Designing a minibinder against a UrcA family protein

The target is a UrcA family protein from Sphingomonadales. Its binding site is a helical surface rich in aspartate and glutamate, interspersed with arginines and with aromatic and other nonpolar side chains.

Target sequence: MSAIFTIALLSATSSVADADSMRMAYNNCLVDFTIEQLDAKTKRSVFAKSAREACASQRDAMAAAIKKDELEFGSTEQEATDYANEETENVVFAFIDGYADYMSSNTRPVREE

Starting minibinder, 91 residues: MEEKIYDFDGLLIRVKDGKIVSVSGGGKTTTSFKELADFVLEFAKENGIKDFYDYKKANEKLKELGFKDKDQQRAFREEFMKIYKAIKENQ

Every structure and outcome here is a computer model's view of the interface, and none is a laboratory measurement. Each variant is made from, and compared with, the best design so far, called the template. Target residues are always identified as such; all others belong to the binder.

1. Lys56, in helix 3, rests against the target's Asp20. What is the likely effect of changing Lys56 to Ile? Prediction: a large loss in binding. The model finds no convincing placement for this variant. A branched hydrocarbon is probably a poor substitute for a flexible, positive side chain beside an aspartate.

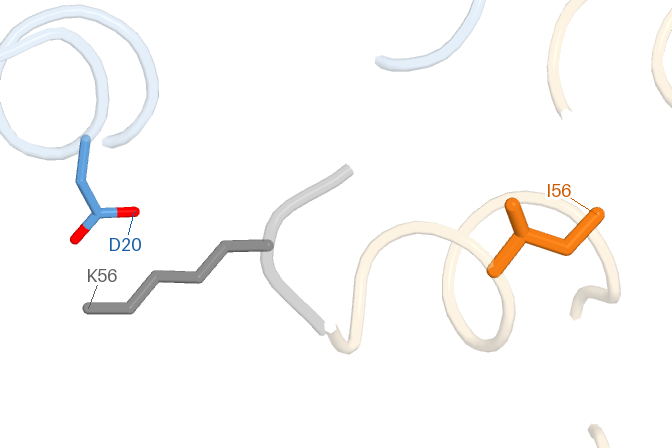
Lys56 to Ile is laid onto the template's pose near target Asp20, with the old side chain gray, the new one orange and the target residue blue. Dashes in these pictures mark polar contacts in a single prediction; the text counts only contacts that most of the models share.

2. In helix 4, Lys70 has no steady contact and Lys82 grazes target Glu86. Lys85 forms a salt bridge with that glutamate, hydrogen-bonds to target Asn90 and lies against target Glu89 and Phe93. Should we prioritize Lys70 to Arg, Lys82 to Gln and Lys85 to Glu? Prediction: no, binding falls sharply. No reliable complex emerges. Reversing the charge at position 85 among acidic neighbors is the likeliest cause, though it is not tested alone.

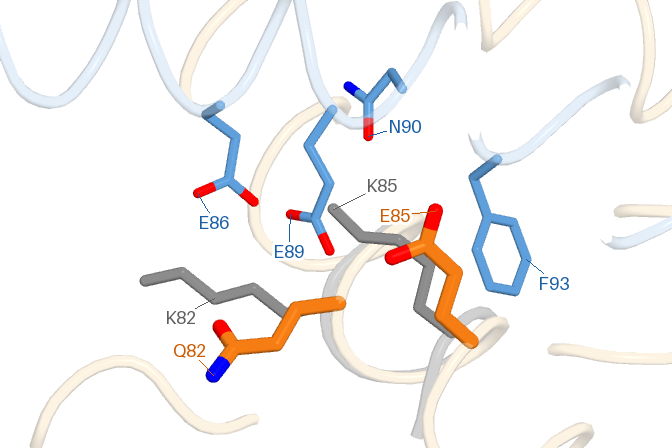
Lys85 to Glu and Lys82 to Gln are overlaid on the template's pose beside target Glu86, Glu89, Asn90 and Phe93.

3. Tyr53, in helix 2, touches target Ala94 and hydrogen-bonds to target Asp97. In helix 4, Glu78 leans on target Tyr83, while Lys70 has no partner. Does changing Tyr53 to Glu, Lys70 to Leu and Glu78 to Arg do anything to binding? Prediction: yes, it weakens it. The binder's placement becomes uncertain, perhaps because an acid replaces a hydrogen-bond donor facing an aspartate.

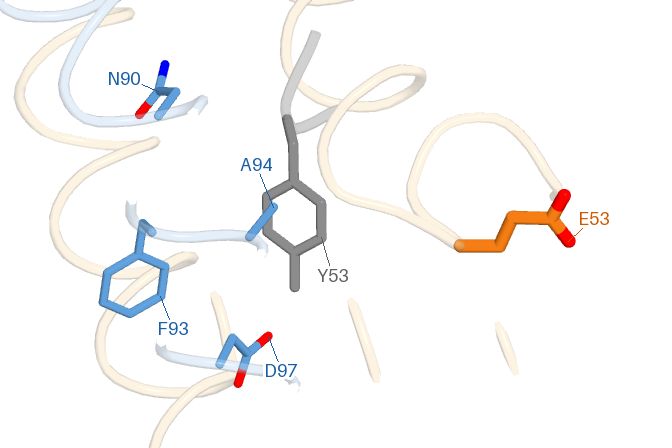
Tyr53 to Glu is set on the template's pose near target Phe93, Ala94 and Asp97.

4. Tyr55, in helix 3, sits against target Ile66 and Glu87. What is the verdict on Tyr55 to Arg? Prediction: favorable, with much stronger binding. Arginine keeps both contacts. No new salt bridge appears, but its long stem can pack while its positive tip plausibly suits the acidic surroundings. This variant becomes the template.

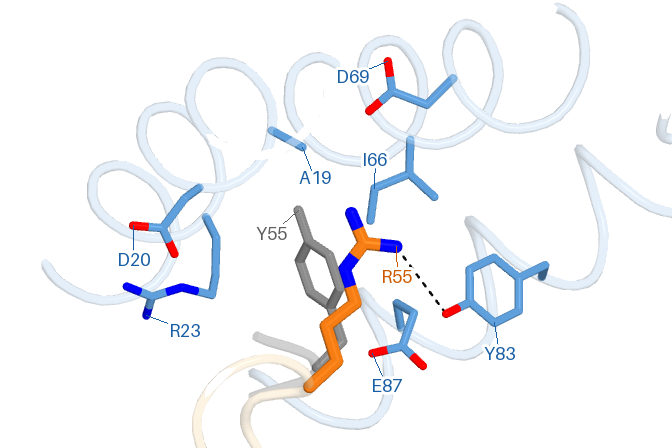
Tyr55 to Arg is shown among target Ile66, Asp69, Tyr83 and Glu87.

5. Arg55 touches target Ile66 and Glu87. Arg74, in helix 4, pairs with target Glu70 and rests on target Tyr83, and Lys85 meets target Glu89, Asn90 and Phe93. What should we expect from Arg55 to Leu, Arg74 to Asn and Lys85 to Tyr? Prediction: a large loss in binding. The model cannot settle on a complex. Stripping three positive charges from a face that meets an acidic surface is a reasonable explanation.

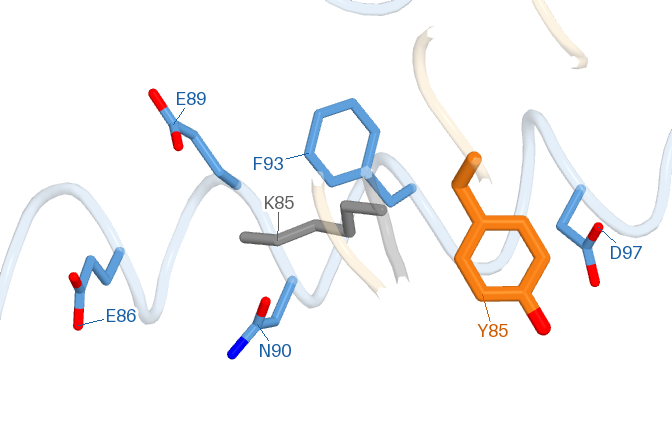
Lys85 to Tyr appears beside target Glu86, Glu89, Asn90 and Phe93.

6. Asp54, in a loop, forms a salt bridge with target Arg23 but lies near the like charge of target Asp20. Arg55 meets target Ile66 and Glu87, and Lys82 brushes target Glu86. Is a variant with Asp54 to Leu, Arg55 to Lys and Lys82 to Met worth prioritizing? Prediction: no, binding drops steeply. There is no dependable structure to inspect. Losing the Asp54 bridge may matter, as may lysine's shorter reach at position 55.

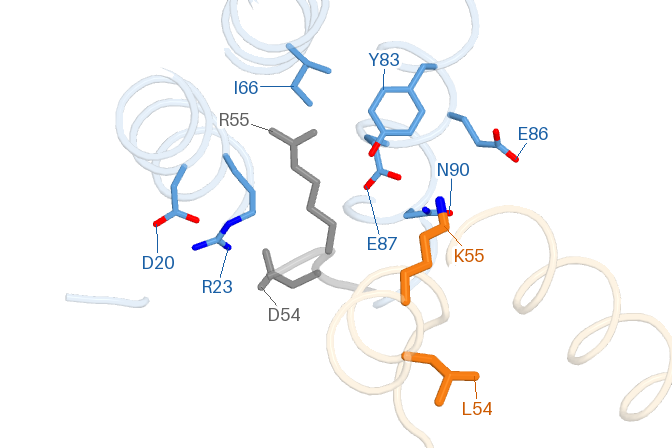
Arg55 to Lys and Asp54 to Leu are laid onto the template's pose near target Asp20, Arg23, Ile66 and Glu87.

7. Along helix 4, Arg74 bridges to target Glu70 and Arg77 to target Glu87, while Ile87 makes no lasting contact. Do Arg74 to Lys, Arg77 to His and Ile87 to Val affect binding at all? Prediction: yes, they weaken it greatly. The binder has no clear placement. Altering two salt bridges at once could be responsible, or the smaller valine could disturb the binder's own packing.

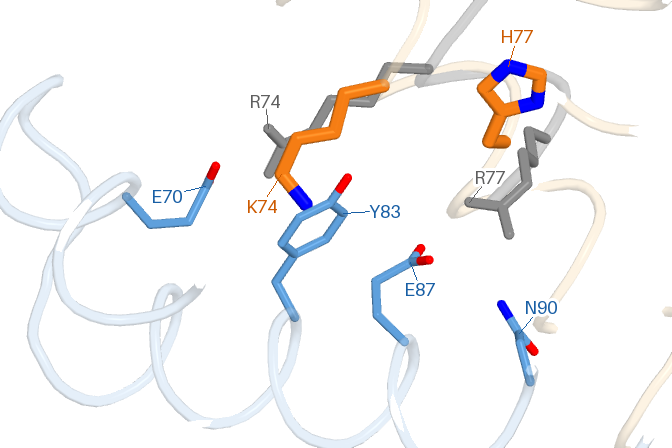
Arg74 to Lys and Arg77 to His are overlaid on the template's pose by target Glu70, Tyr83 and Glu87.

8. Arg77 pairs with target Glu87, Lys82 skims target Glu86, and Lys88, late in helix 4, lies against target Phe93. What is the verdict on Arg77 to Tyr, Lys82 to Asn and Lys88 to Trp? Prediction: unfavorable, with much weaker binding. The modelled arrangement is unreliable. Three positive charges go and two bulky rings arrive, and either shift might spoil the fit.

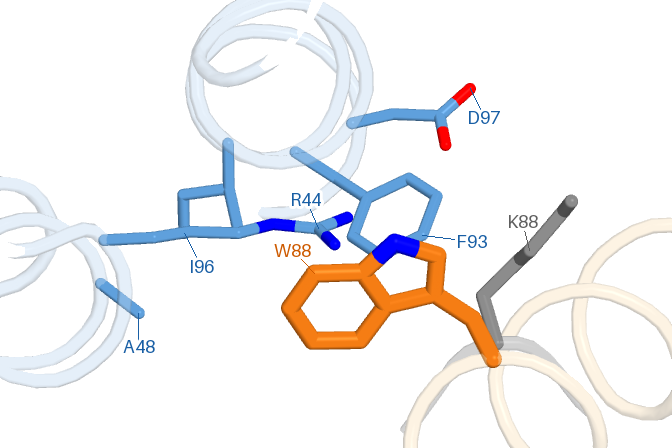
Lys88 to Trp is shown with target Arg44, Phe93, Ile96 and Asp97.

9. The binder's Glu89, in helix 4, forms a salt bridge with target Arg52 and touches target Phe93. What is the likely effect of Glu89 to Ala? Prediction: a loss in binding. Alanine holds neither contact, and Tyr84 stops packing against target Asp97. Even on a mostly acidic target, an acid seems useful where it faces an arginine.

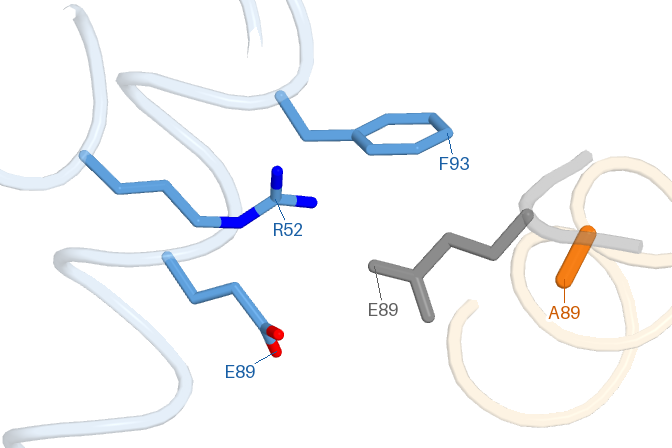
Glu89 to Ala on the binder appears opposite target Arg52, Glu89 and Phe93.

10. Arg14, in strand 2, has no steady contact. Tyr53 lies against target Phe93, Ala94 and Asp97, hydrogen-bonding to the last, and Glu78 touches target Tyr83. Should we prioritize Arg14 to Lys, Tyr53 to Glu and Glu78 to Arg? Prediction: no, binding falls a long way. Arg78 and Lys82 both gain salt bridges to target Glu86, but Glu53 puts a negative charge near target Asp97, and Asp54, Tyr84 and Glu89 lose packing contacts. The damage around position 53 probably outweighs the new bridges.

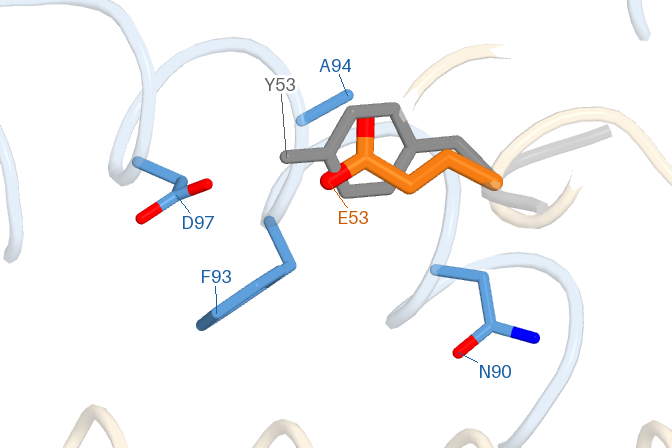
Tyr53 to Glu is shown beside target Asn90, Phe93, Ala94 and Asp97.

11. Gly26 sits in a loop with no steady contact. Arg74 bridges to target Glu70, and both it and Glu78 touch target Tyr83. Do Gly26 to Pro, Arg74 to Lys and Glu78 to Arg do anything to binding? Prediction: yes, they strengthen it. Lys74 keeps the same partners, and Arg78 adds a salt bridge to target Glu86 while staying on the tyrosine. That bridge is the likeliest benefit, although proline may also stiffen the loop. All three changes enter the template.

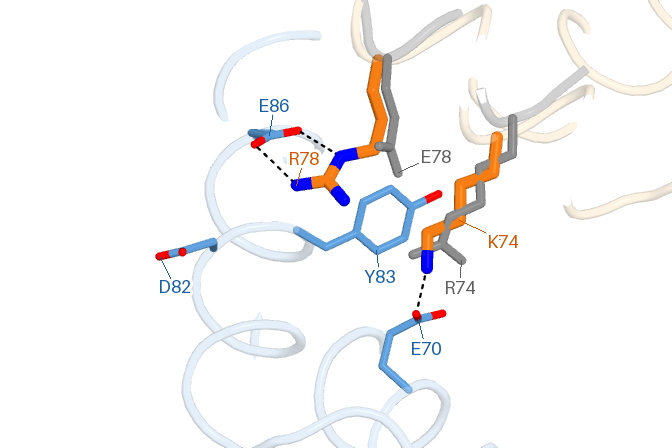
Arg74 to Lys and Glu78 to Arg appear with target Glu70, Asp82, Tyr83 and Glu86.

12. Tyr53 and helix 4's Tyr84 both hydrogen-bond to target Asp97, while Arg78 engages target Tyr83 and Glu86. What is the verdict on Tyr53 to Ile, Arg78 to His and Tyr84 to Leu? Prediction: unfavorable, with far weaker binding. No trustworthy complex results. Isoleucine and leucine lack the tyrosine hydroxyl and histidine is mostly uncharged, so several polar links probably fail together.

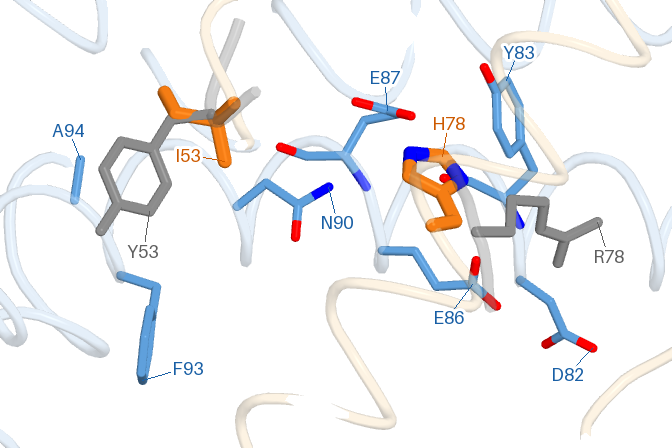
Arg78 to His and Tyr53 to Ile are set on the template's pose near target Tyr83, Glu86, Phe93 and Ala94.

13. Arg78 rests on target Tyr83 and pairs with target Glu86. What is the likely effect of Arg78 to Lys? Prediction: a loss in binding. Lysine keeps the salt bridge but leaves the tyrosine. Charge alone appears insufficient here, perhaps because arginine's flat guanidinium group also fits well against an aromatic ring.

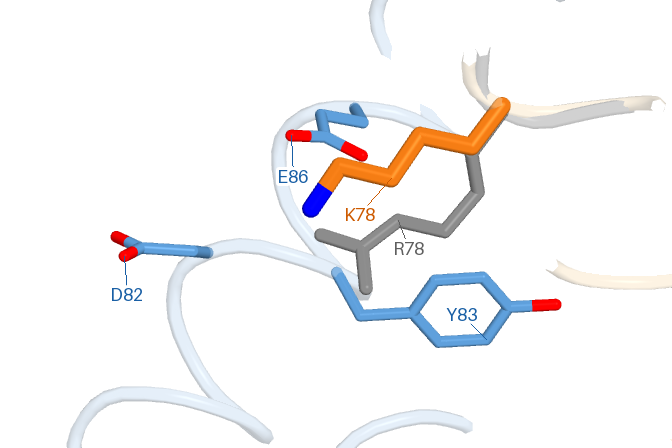
Arg78 to Lys is shown with target Asp82, Tyr83 and Glu86.

14. Leu12, in strand 2, has no steady contact, Tyr53 meets target Ala94 and Asp97, and Met81, in helix 4, touches target Asn90. Do Leu12 to Ile, Tyr53 to Glu and Met81 to Ile deserve priority? Prediction: no, binding falls sharply. Ile81 keeps its contact, but Glu53 loses the hydrogen bond. Arg55 also slips off target Glu87, and the binder's Glu89 leaves target Arg52 and Phe93. Glu53 recurs in weaker variants, which makes it the main suspect, though it never appears alone.

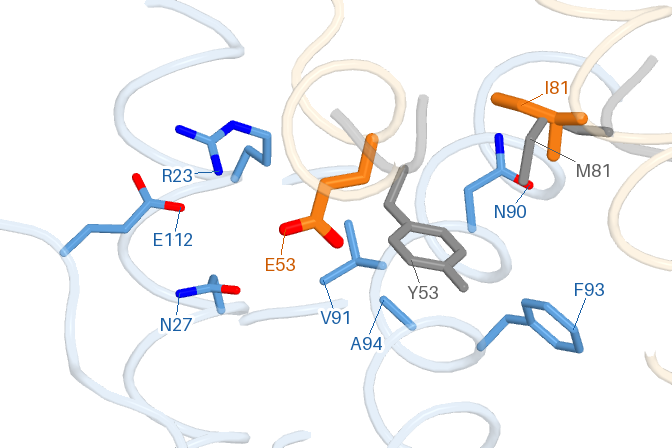
Tyr53 to Glu and Met81 to Ile appear near target Asn90, Val91, Phe93 and Ala94.

15. Arg55 lies against target Ile66 and Glu87. Lys88 and Glu89 both touch target Phe93, and the glutamate bridges to target Arg52. Do Arg55 to Asp, Lys88 to His and Glu89 to Leu alter binding? Prediction: yes, they weaken it. His88 stays on the ring, but Asp55 faces the like charge of target Glu87, and Leu89 only grazes its partners. New salt bridges from Lys56 to target Asp20 and Lys85 to target Glu89 apparently cannot compensate.

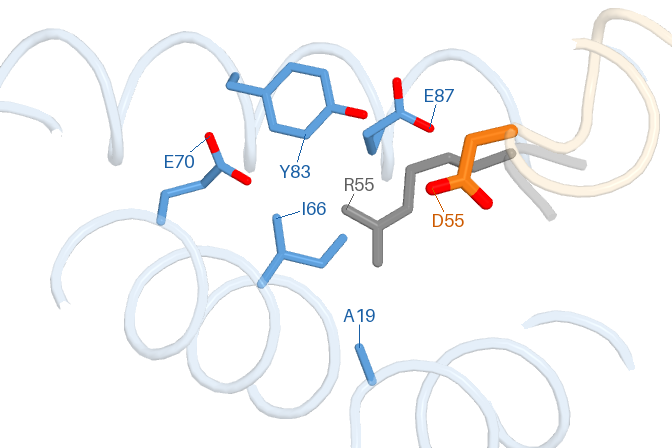
Arg55 to Asp is shown among target Ile66, Glu70, Tyr83 and Glu87.

16. Tyr53 contacts target Ala94 and Asp97, Lys74 meets target Glu70 and Tyr83, and Met81 touches target Asn90. What is the verdict on Tyr53 to Gln, Lys74 to Arg and Met81 to Leu? Prediction: unfavorable, with weaker binding. Positions 74 and 81 keep their partners, but Gln53 makes no hydrogen bond to target Asp97, and Lys85 loses its own to target Asn90 while gaining a bridge to target Glu89. The missing hydrogen bonds may explain the decline, suggesting that position 53 needs more than a neutral polar group.

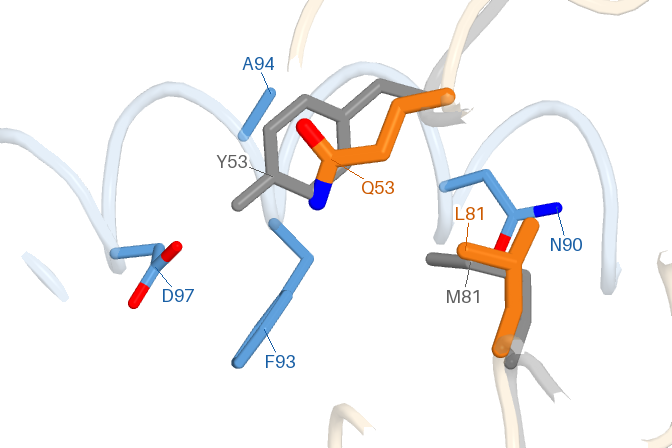
Tyr53 to Gln and Met81 to Leu appear beside target Asn90, Phe93, Ala94 and Asp97.

17. Arg77 bridges to target Glu87, Lys85 meets target Glu89, Asn90 and Phe93, and Lys88 shares that phenylalanine. What should we expect from Arg77 to Leu, Lys85 to Ala and Lys88 to His? Prediction: a large loss in binding. The model no longer places the binder with confidence. Helix 4 probably gives up too much positive charge and reach at once.

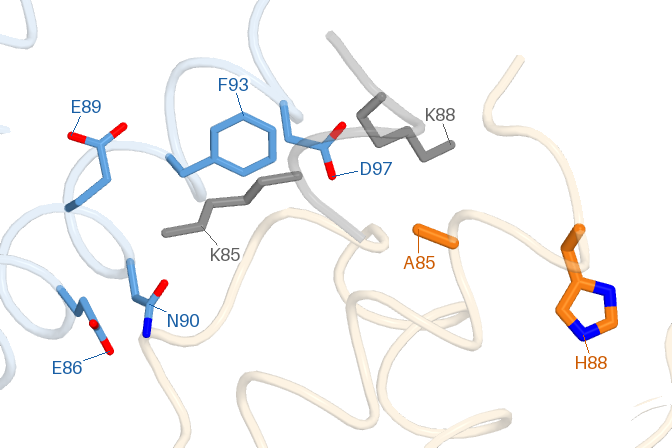
Lys85 to Ala and Lys88 to His are laid onto the template's pose near target Glu89, Asn90, Phe93 and Asp97.

18. Asn59, in helix 3, and Asp71, in helix 4, have no steady contacts, while Arg77 pairs with target Glu87. Should we prioritize Asn59 to Phe, Asp71 to Ala and Arg77 to His? Prediction: yes, binding rises. His77 gives up the bridge and only brushes target Glu87 and Asn90. Phe59 lightly touches target Tyr83, Arg55 now packs against and hydrogen-bonds to that tyrosine, and Lys85 bridges to target Glu89. These adjustments, with the removal of an acid, may explain the gain. All three changes are carried forward. Since Lys74 and His77 coexist here, the loss in variant 7 may reflect Val87 or the different surrounding residues.

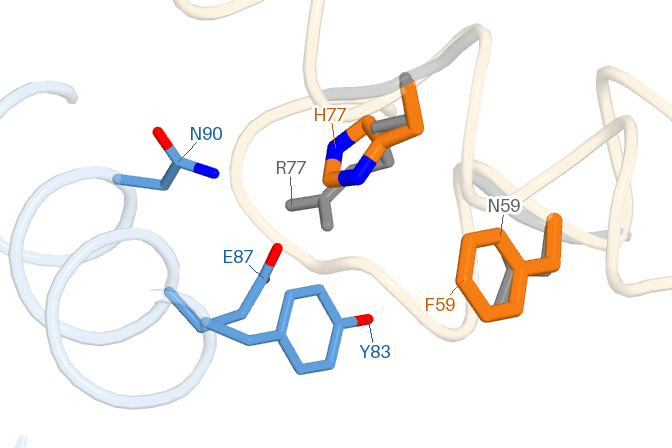
Arg77 to His and Asn59 to Phe are shown with target Tyr83, Glu87 and Asn90.

Variant 18 is the best design overall and is predicted to bind far better than the start. It carries Gly26 to Pro, Tyr55 to Arg, Asn59 to Phe, Asp71 to Ala, Arg74 to Lys, Arg77 to His and Glu78 to Arg.

Final sequence: MEEKIYDFDGLLIRVKDGKIVSVSGPGKTTTSFKELADFVLEFAKENGIKDFYDRKKAFEKLKELGFKDKAQQKAFHREFMKIYKAIKENQ

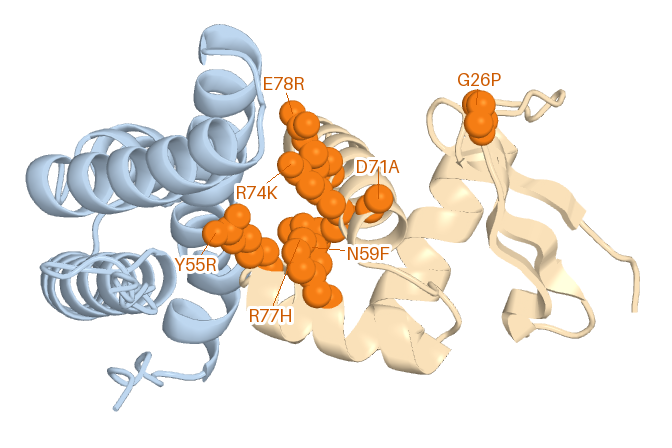
The whole final complex is shown with the target pale blue, the binder pale orange and the side chains that differ from the start as orange spheres.

What does this target want from a binder? The predictions favor long, positive side chains that pack as well as complement its acids. Single changes support arginine over tyrosine at 55, arginine over lysine at 78, and lysine over isoleucine at 56. In the final model, Arg55, Lys74 and Arg78 gather around target Tyr83, with the latter two bridging to target Glu70 and Glu86. Tyr53, Tyr84, Lys85 and Lys88 gather around target Phe93, both tyrosines hydrogen-bond to target Asp97, and Met81 rests on target Asn90.

The favored designs keep acids where the target offers an arginine, with Asp54 facing target Arg23 and Glu89 facing target Arg52. The predictions argue against trimming that glutamate to alanine and, on the less direct evidence of combined changes, against replacing Tyr53, placing acids at 53, 55 or 85, or removing several positive charges from the interface together.